# Reshaping a minibinder against a bacterial OsmC family peroxiredoxin

The target was an OsmC family peroxiredoxin from bacteria: MEQTPPPVKKYKTFSFGTSLEWSGDRQGTARSEGKPDIAVSSPPEFKGIPGVWSPEDFFVSSVEQCTMTTFLAFGLRKGIPLKSYRSTAEGTLEFADGGYRFTHIVLRPAVTVGPEWTAAQVEELFHQAHDGCLIAASMRTEVVIEPVITIA

The starting binder was: DEELRERLAKDEDFQNRLSDVRSLKAQLEAARANGASPEEIARIAKQLDVAADMLFMFHPDGLDILEEVLQ

Computed backbone of the complex, before any changes:
Amino acid sequence: MEQTPPPVKKYKTFSFGTSLEWSGDRQGTARSEGKPDIAVSSPPEFKGIPGVWSPEDFFVSSVEQCTMTTFLAFGLRKGIPLKSYRSTAEGTLEFADGGYRFTHIVLRPAVTVGPEWTAAQVEELFHQAHDGCLIAASMRTEVVIEPVITIA
Amino acid sequence: DEELRERLAKDEDFQNRLSDVRSLKAQLEAARANGASPEEIARIAKQLDVAADMLFMFHPDGLDILEEVLQ
């Protein structure tokens, strides 16, 4: 009796590209096709300059942005009556297991949602957004969401 | 619209994600019919909701087709 293998599902692969050019000291210019240039530097803690985006800022901001965009996409399908979305994020870089790494990031979104939804529904949507966030899935850092939800 | 449906029918990623949604919906219906525990039913329902959310995130123009499957 001969068995045929099950068909193999193929999912789309996506590519994302950037470039970087040194501009002196510990600074550079980050580019991506069709986007404004971004001045970058080591942070002041690592002998860079203040007031310029650093690799550390991008790392923390990447999951902050991904959480918001995932929340918005899932919310759109579910009909969330969203009125505003703001957030802050804080990453902890500490010596652990023989080297420095980001051990955790806390995301603090603050949202206002219409009374058609409850705060519990919004909290569940943040949980779903965390589970669906591709950036959080791609990092070893523990990411925690501490939302502030206003129903108005 | 027929042009959109034709494009999505040829989109391998969309079709694979839609297949996942169909499979999870069938599992949910079977679990209910077989008297599975409330915990098992809730688990499958969550997996279905996640699959639907992910499909919509990648293919927002496929919402009507998704909703037909979820009916």

All structures and binding effects described here are computational inferences, not experimental observations.

## Binder helices 2 and 3

The first variant was R17H+F56Q, and its predicted binding was reduced relative to the starting design. It shortened a basic side chain on helix 2 and made an aromatic position on helix 3 polar. Neither design could be placed reliably on the target, so no contacts explained the difference. The starting sequence remained the template, the design on which the next variant was built.

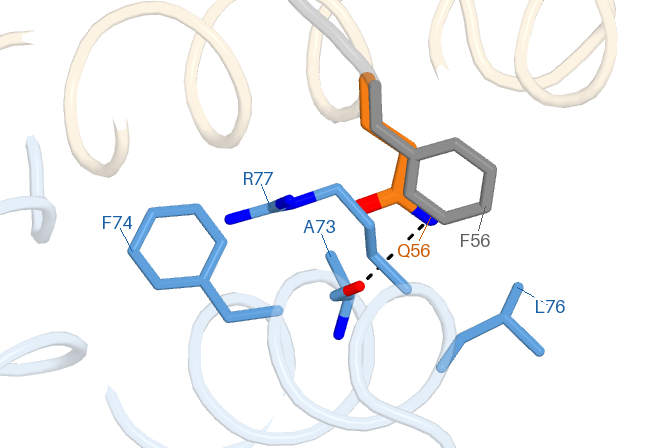
F56Q is shown near target A73, F74, L76 and R77, with the old side chain gray, the new one orange and target residues blue. These views use one predicted model apiece and draw its polar contacts as dashes; the text follows the consensus of the predictions, so the two can differ.

Carrying D53W, the binder was predicted to bind worse than the template. A bulky indole replaced a small carboxylate on helix 3, but the binding mode stayed uncertain and offered no structural explanation. The substitution was dropped.

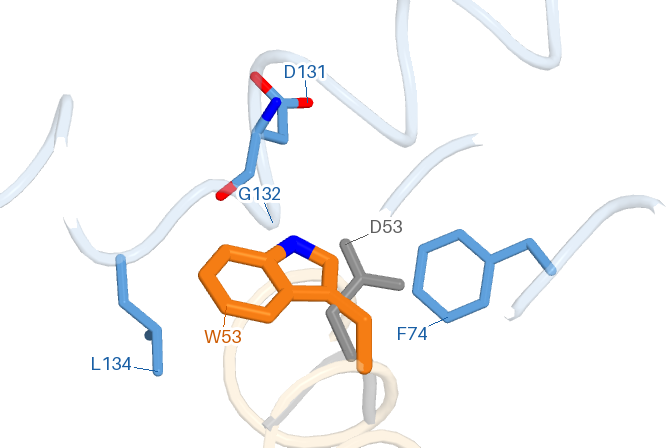
D53W is shown near target F74, D131, G132 and L134, with the old binder laid onto the new pose.

Under N16S+K46Y, the computed affinity moved sharply upward, and a well-defined complex appeared. On helix 2, S16 lay against target K9 and Y11 and hydrogen-bonded to the backbone of target K10. On helix 3, Y46 rested against target E124 and Q128 and hydrogen-bonded to H127 and D131. Tyrosine offers a broad ring and a polar tip, which plausibly suited this polar helical surface, although the gain belonged to the pair. This variant became the template.

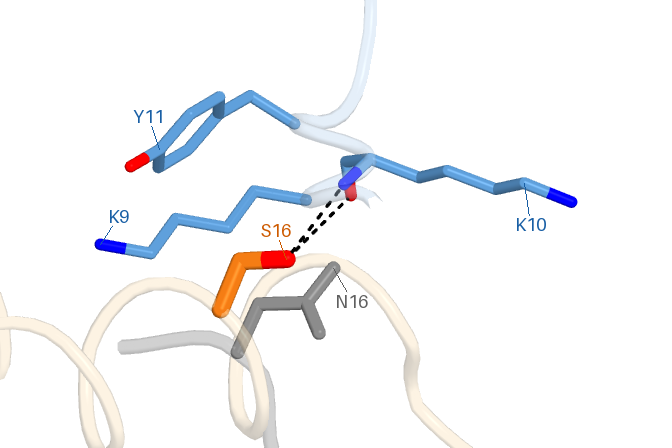
N16S is shown with target K9, K10 and Y11.

## Contacts around the central helix

With L66H, the binder was expected to grip the target less well. Leucine and histidine at this helix 4 position both only grazed target R77. Elsewhere, binder Y46 lost its hydrogen bond to target H127, and binder L63 lost contact with R77. The cost may therefore have been indirect, through a shift in how the binder sat. L66 was kept.

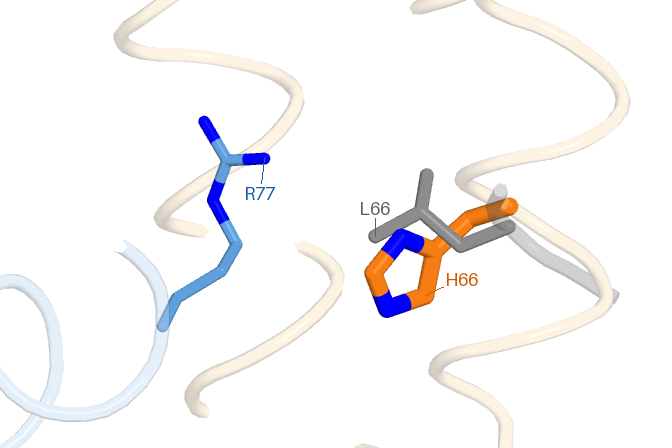
L66H is shown with target R77.

What Y46E did was reduce predicted binding. The tyrosine's packing and hydrogen bonds gave way to a carboxylate close to target E124 and D131, where like charges probably repelled each other. Binder V50 and M54 also lost their contacts with target Q128 and G132, respectively. Tyrosine stayed in the template.

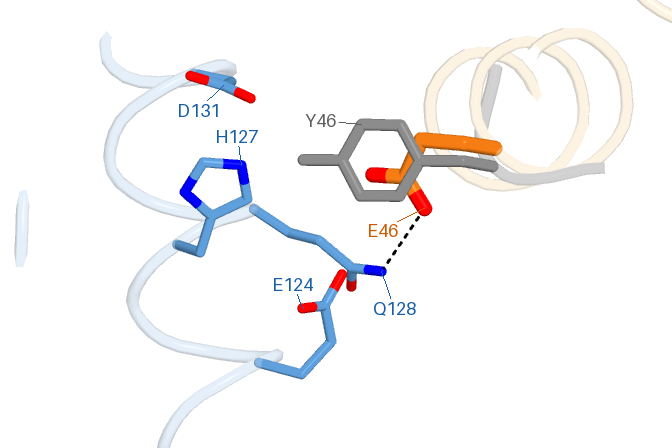
Y46E is shown with target E124, H127, Q128 and D131.

S16N+L63I left the modelled affinity below the template's. The restored N16 made the same contacts as serine, and I63 on helix 4 touched target R77 as leucine had. The differences lay along helix 2: binder S19 gained a hydrogen bond to target K9, but binder E12 lost its packing and salt bridge with target K10, and binder D13 lost its backbone hydrogen bond to that lysine. The smaller serine may have let the helix sit better, though L63I could also have contributed. Neither substitution was kept.

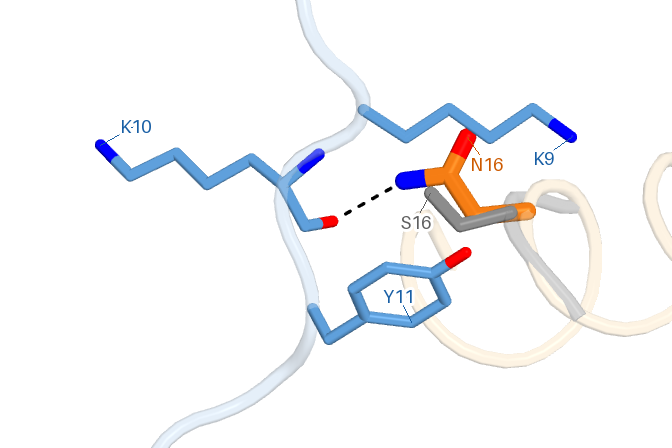
S16N is shown with target K9, K10 and Y11.

## The hydrophobic patch and the target's N-terminal loop

Predicted binding after F56Q+M57N was greatly reduced. In the template, these helix 3 neighbors covered one face of a target helix, F56 against L76 and R77, and M57 against T70, A73 and F74. With amides at both positions, no dependable binding mode remained. Losing so much nonpolar surface was a likely cause, and the variant was discarded.

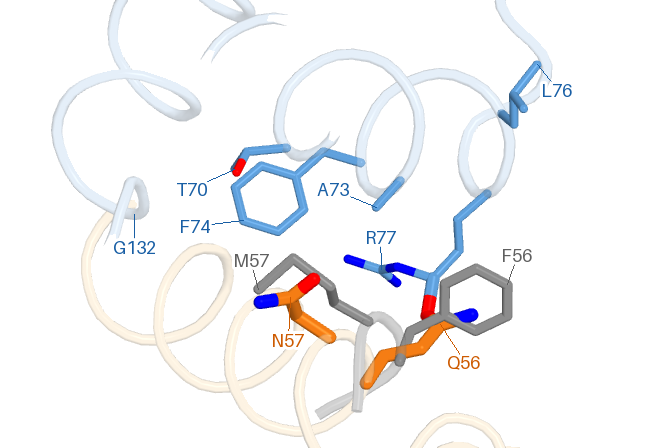
M57N and F56Q are shown with target T70, A73, F74, L76 and R77.

Carrying D20S+F56Y, the binder was computed to bind far worse than the template, and its placement became uncertain. D20 on helix 2 had formed a salt bridge with target K9 and a hydrogen bond to Y11. Serine removed that charge, while tyrosine added a hydroxyl to the ring that had lain against target L76 and R77. Either could have done the damage, and both were rejected.

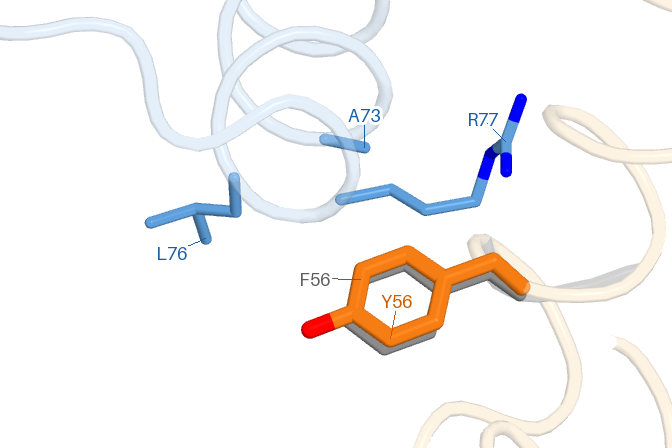
F56Y is shown with target A73, L76 and R77.

Under D13Q, predicted affinity fell steeply, and the complex was no longer well defined. D13 on helix 2 had fitted closely into the target's N-terminal loop, touching Y11 and K12, hydrogen-bonding to the backbone of K12, and pairing its own backbone with that of K10. Glutamine is longer and neutral, so this variant alone could not separate length from charge. D13 was retained.

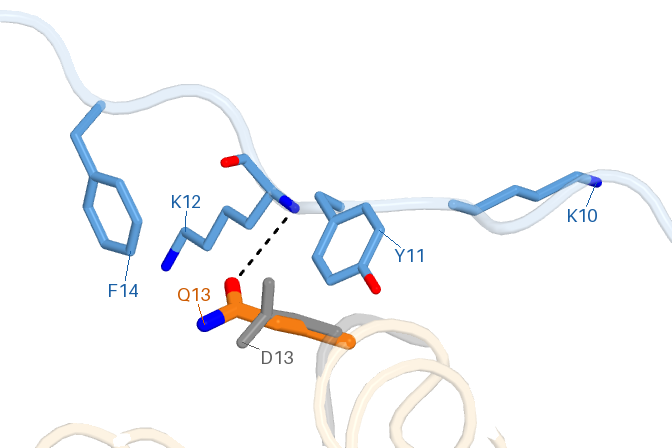
D13Q is shown with target K10, Y11, K12 and F14.

With M57K, the modelled grip on the target weakened. Lysine still reached target A73 and F74 and formed a hydrogen bond to T70, while binder Y46 lost its bond to target H127. The new bond probably did not repay the cost of bringing a charge into a largely nonpolar site. Methionine stayed.

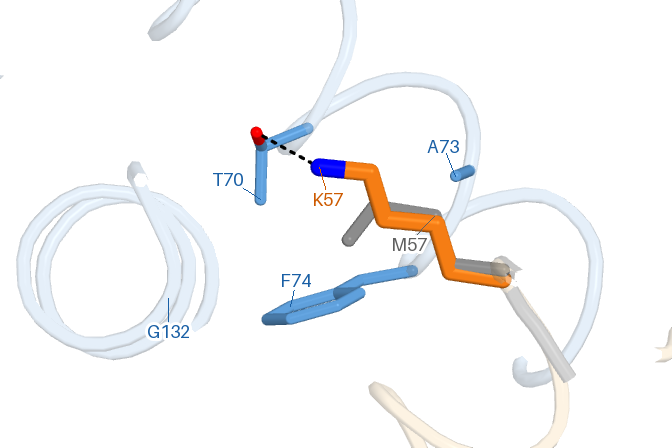
M57K is shown with target T70, A73, F74 and G132.

The effect of D13E was a large drop in predicted binding, again without a trustworthy model of the complex. Glutamate preserved the charge and added only a methylene group. Together with D13Q, this suggested that aspartate's short reach mattered, since backbone hydrogen bonds demand precise distances and angles. The template was unchanged.

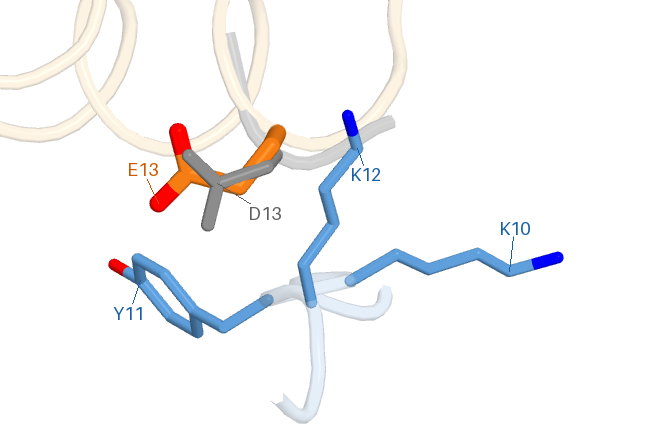
D13E is shown with target K10, Y11 and K12.

F58I+L66R left the computed affinity far below the template's, and the binder could not be positioned with any certainty. F58 on helix 3 had rested against target F14, an aromatic pairing that isoleucine cannot reproduce. Arginine at position 66 may also have brought a positive charge near target R77, which leucine had just brushed. Their effects could not be separated, and neither was kept.

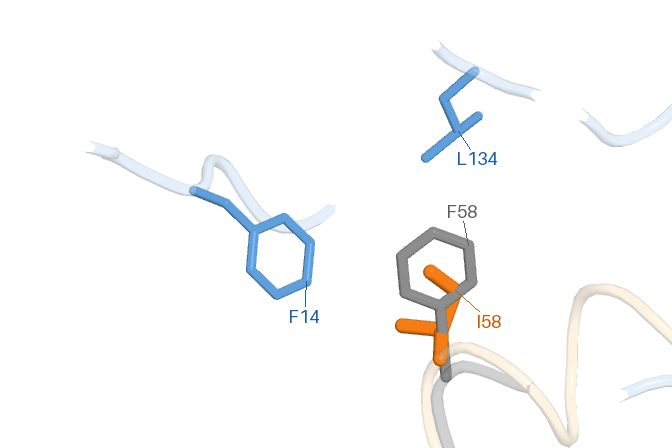
F58I is shown with target F14 and L134.

## Helix 3 between the target's helices

Predicted binding after S23D+D53N was improved. S23 on helix 2 had made no lasting contact, whereas D23 formed a salt bridge with target K9. On helix 3, N53 stayed against target F74 but exchanged aspartate's salt bridges with R77 and K78 for hydrogen bonds to R77 and Q128. Binder L63 lost contact with R77. The added ion pair may have helped, as may a neutral amide beside an aromatic ring, but neither was tested alone. Both entered the template.

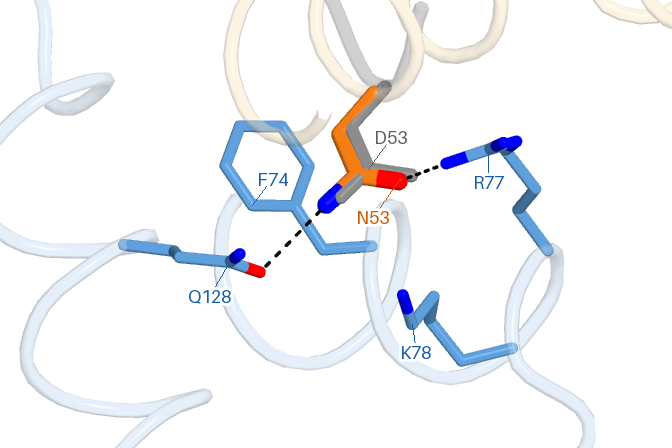
D53N is shown with target F74, R77, K78 and Q128.

Carrying V50L, the binder was predicted to bind better than this new template. Valine on helix 3 had touched only target Q128. Leucine kept that contact, reached F74 and D131, and showed a backbone hydrogen bond to Q128. Its extra length apparently filled space between the two target helices, and leucine also favors helical structure more than valine does. L50 was carried forward.

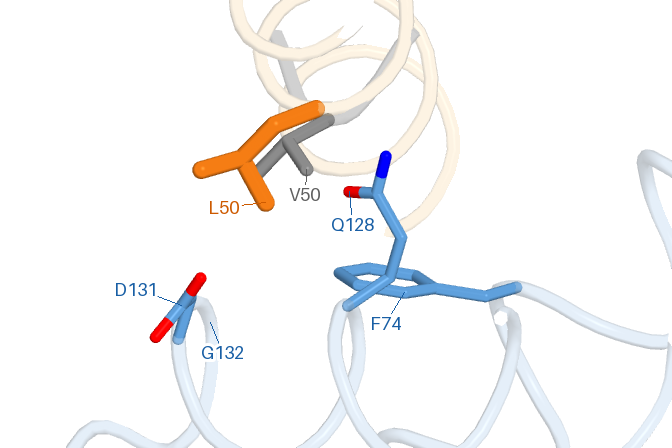
V50L is shown with target F74, Q128, D131 and G132.

Under A52E+F56S, the expected affinity moved far downward. A52 on helix 3 had scarcely reached target R77, and E52 formed a salt bridge with it. However, S56 touched only R77, where phenylalanine had also covered A73 and L76. Binder E67 lost its own salt bridge with R77, and binder D13 lost its packing against target Y11. The new ion pair seemed a poor exchange for these contacts, and the variant was set aside.

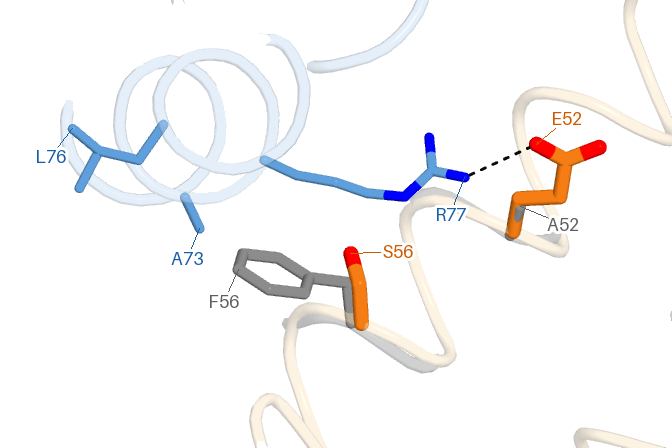
F56S and A52E are shown with target A73, L76 and R77.

With L50F+F56E, the binder was modelled to grip the target much less well. F50 still touched target F74 and D131 and reached G132, but lost its contacts with Q128. E56 formed a salt bridge with target R77 while giving up A73 and L76. Binder Y46 lost its contacts with target E124 and H127, and binder M54 lost target G132. Crowding at position 50, an uncovered nonpolar patch at 56, or both could have been responsible. L50 and F56 stayed.

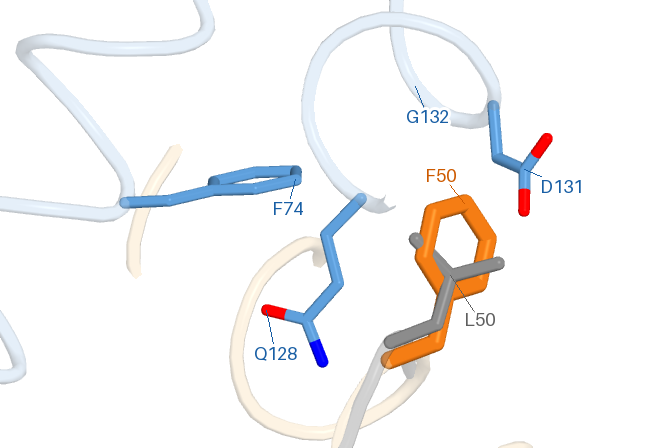
L50F is shown with target F74, Q128, D131 and G132.

What D49Q+L66N did was sharply reduce predicted binding. D49 on helix 3 had formed salt bridges with target R77 and K78 and a hydrogen bond to Q128, whereas glutamine merely rested against K78 and Q128. N66 made no persistent contact, and binder E67 lost its salt bridge with R77. Weaker charge pairing was a plausible cause, although L66H had shown that changing position 66 could be costly by itself. Both substitutions were dropped.

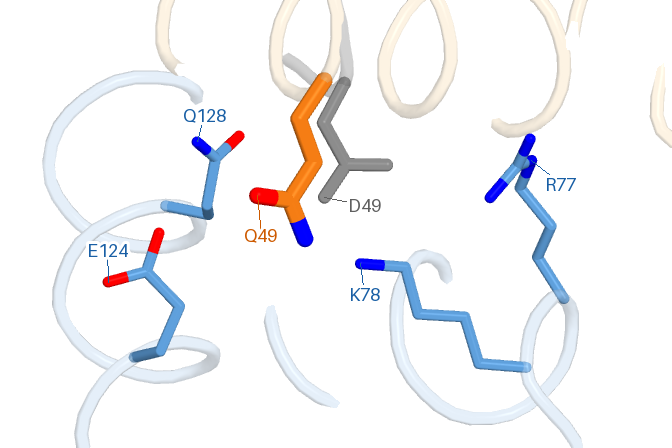
D49Q is shown with target R77, K78, E124 and Q128.

Y46H left the predicted affinity about level with the template's. Histidine gave up tyrosine's packing against target E124 and D131 and its bond to the backbone of H127. It lay against H127 and Q128 instead and hydrogen-bonded to Q128 and D131, while binder D49 lost its bond to Q128. A different polar ring thus seemed able to serve here. With no clear gain, tyrosine was retained.

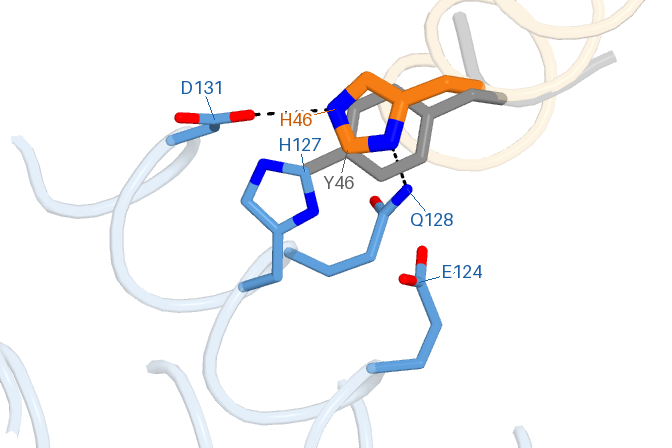
Y46H is shown with target E124, H127, Q128 and D131.

## The whole interface

The best design carried N16S+S23D+K46Y+V50L+D53N. It had a well-defined modelled interface and was predicted to bind far better than the starting design.

Its sequence was: DEELRERLAKDEDFQSRLSDVRDLKAQLEAARANGASPEEIARIAYQLDLAANMLFMFHPDGLDILEEVLQ

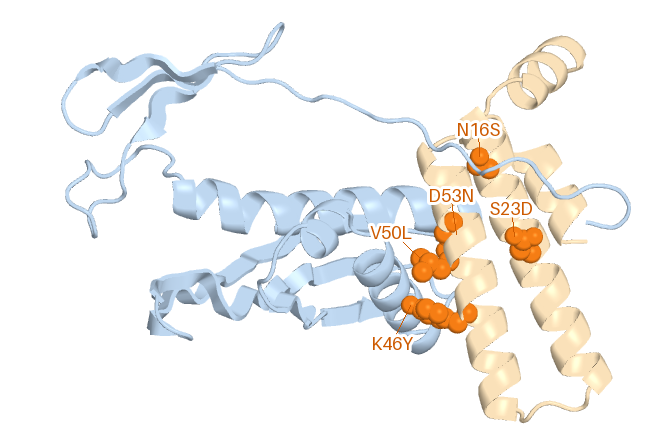
The final complex is shown with the target pale blue, the binder pale orange and the side chains that differ from the start as orange spheres.

On helix 2, the predictions favored acidic residues facing the lysines of the target's loop: binder E12 at target K10, and binder D20 and D23 at target K9. Position 13 called for aspartate, and both longer replacements fared very badly. Serine was the favored choice at 16, on evidence from paired substitutions.

On helix 3, they favored a hydrogen-bonding ring at 46, either tyrosine or histidine, and leucine over valine at 50. M54, F56 and M57 supplied nonpolar cover around target A73, F74 and L76, and F58 met target F14. Binder D49, with E67 from helix 4, paired with the basic patch around target R77 and K78, while a neutral asparagine served at 53.

The predictions argued against an acid at 46 beside target E124 and D131, a lysine at 57, and replacing L66 despite its marginal contact. Every variant that replaced F56 also fared worse, though each carried a second substitution. Above all, they disfavored giving up hydrophobic packing, even when a new salt bridge or hydrogen bond came in exchange.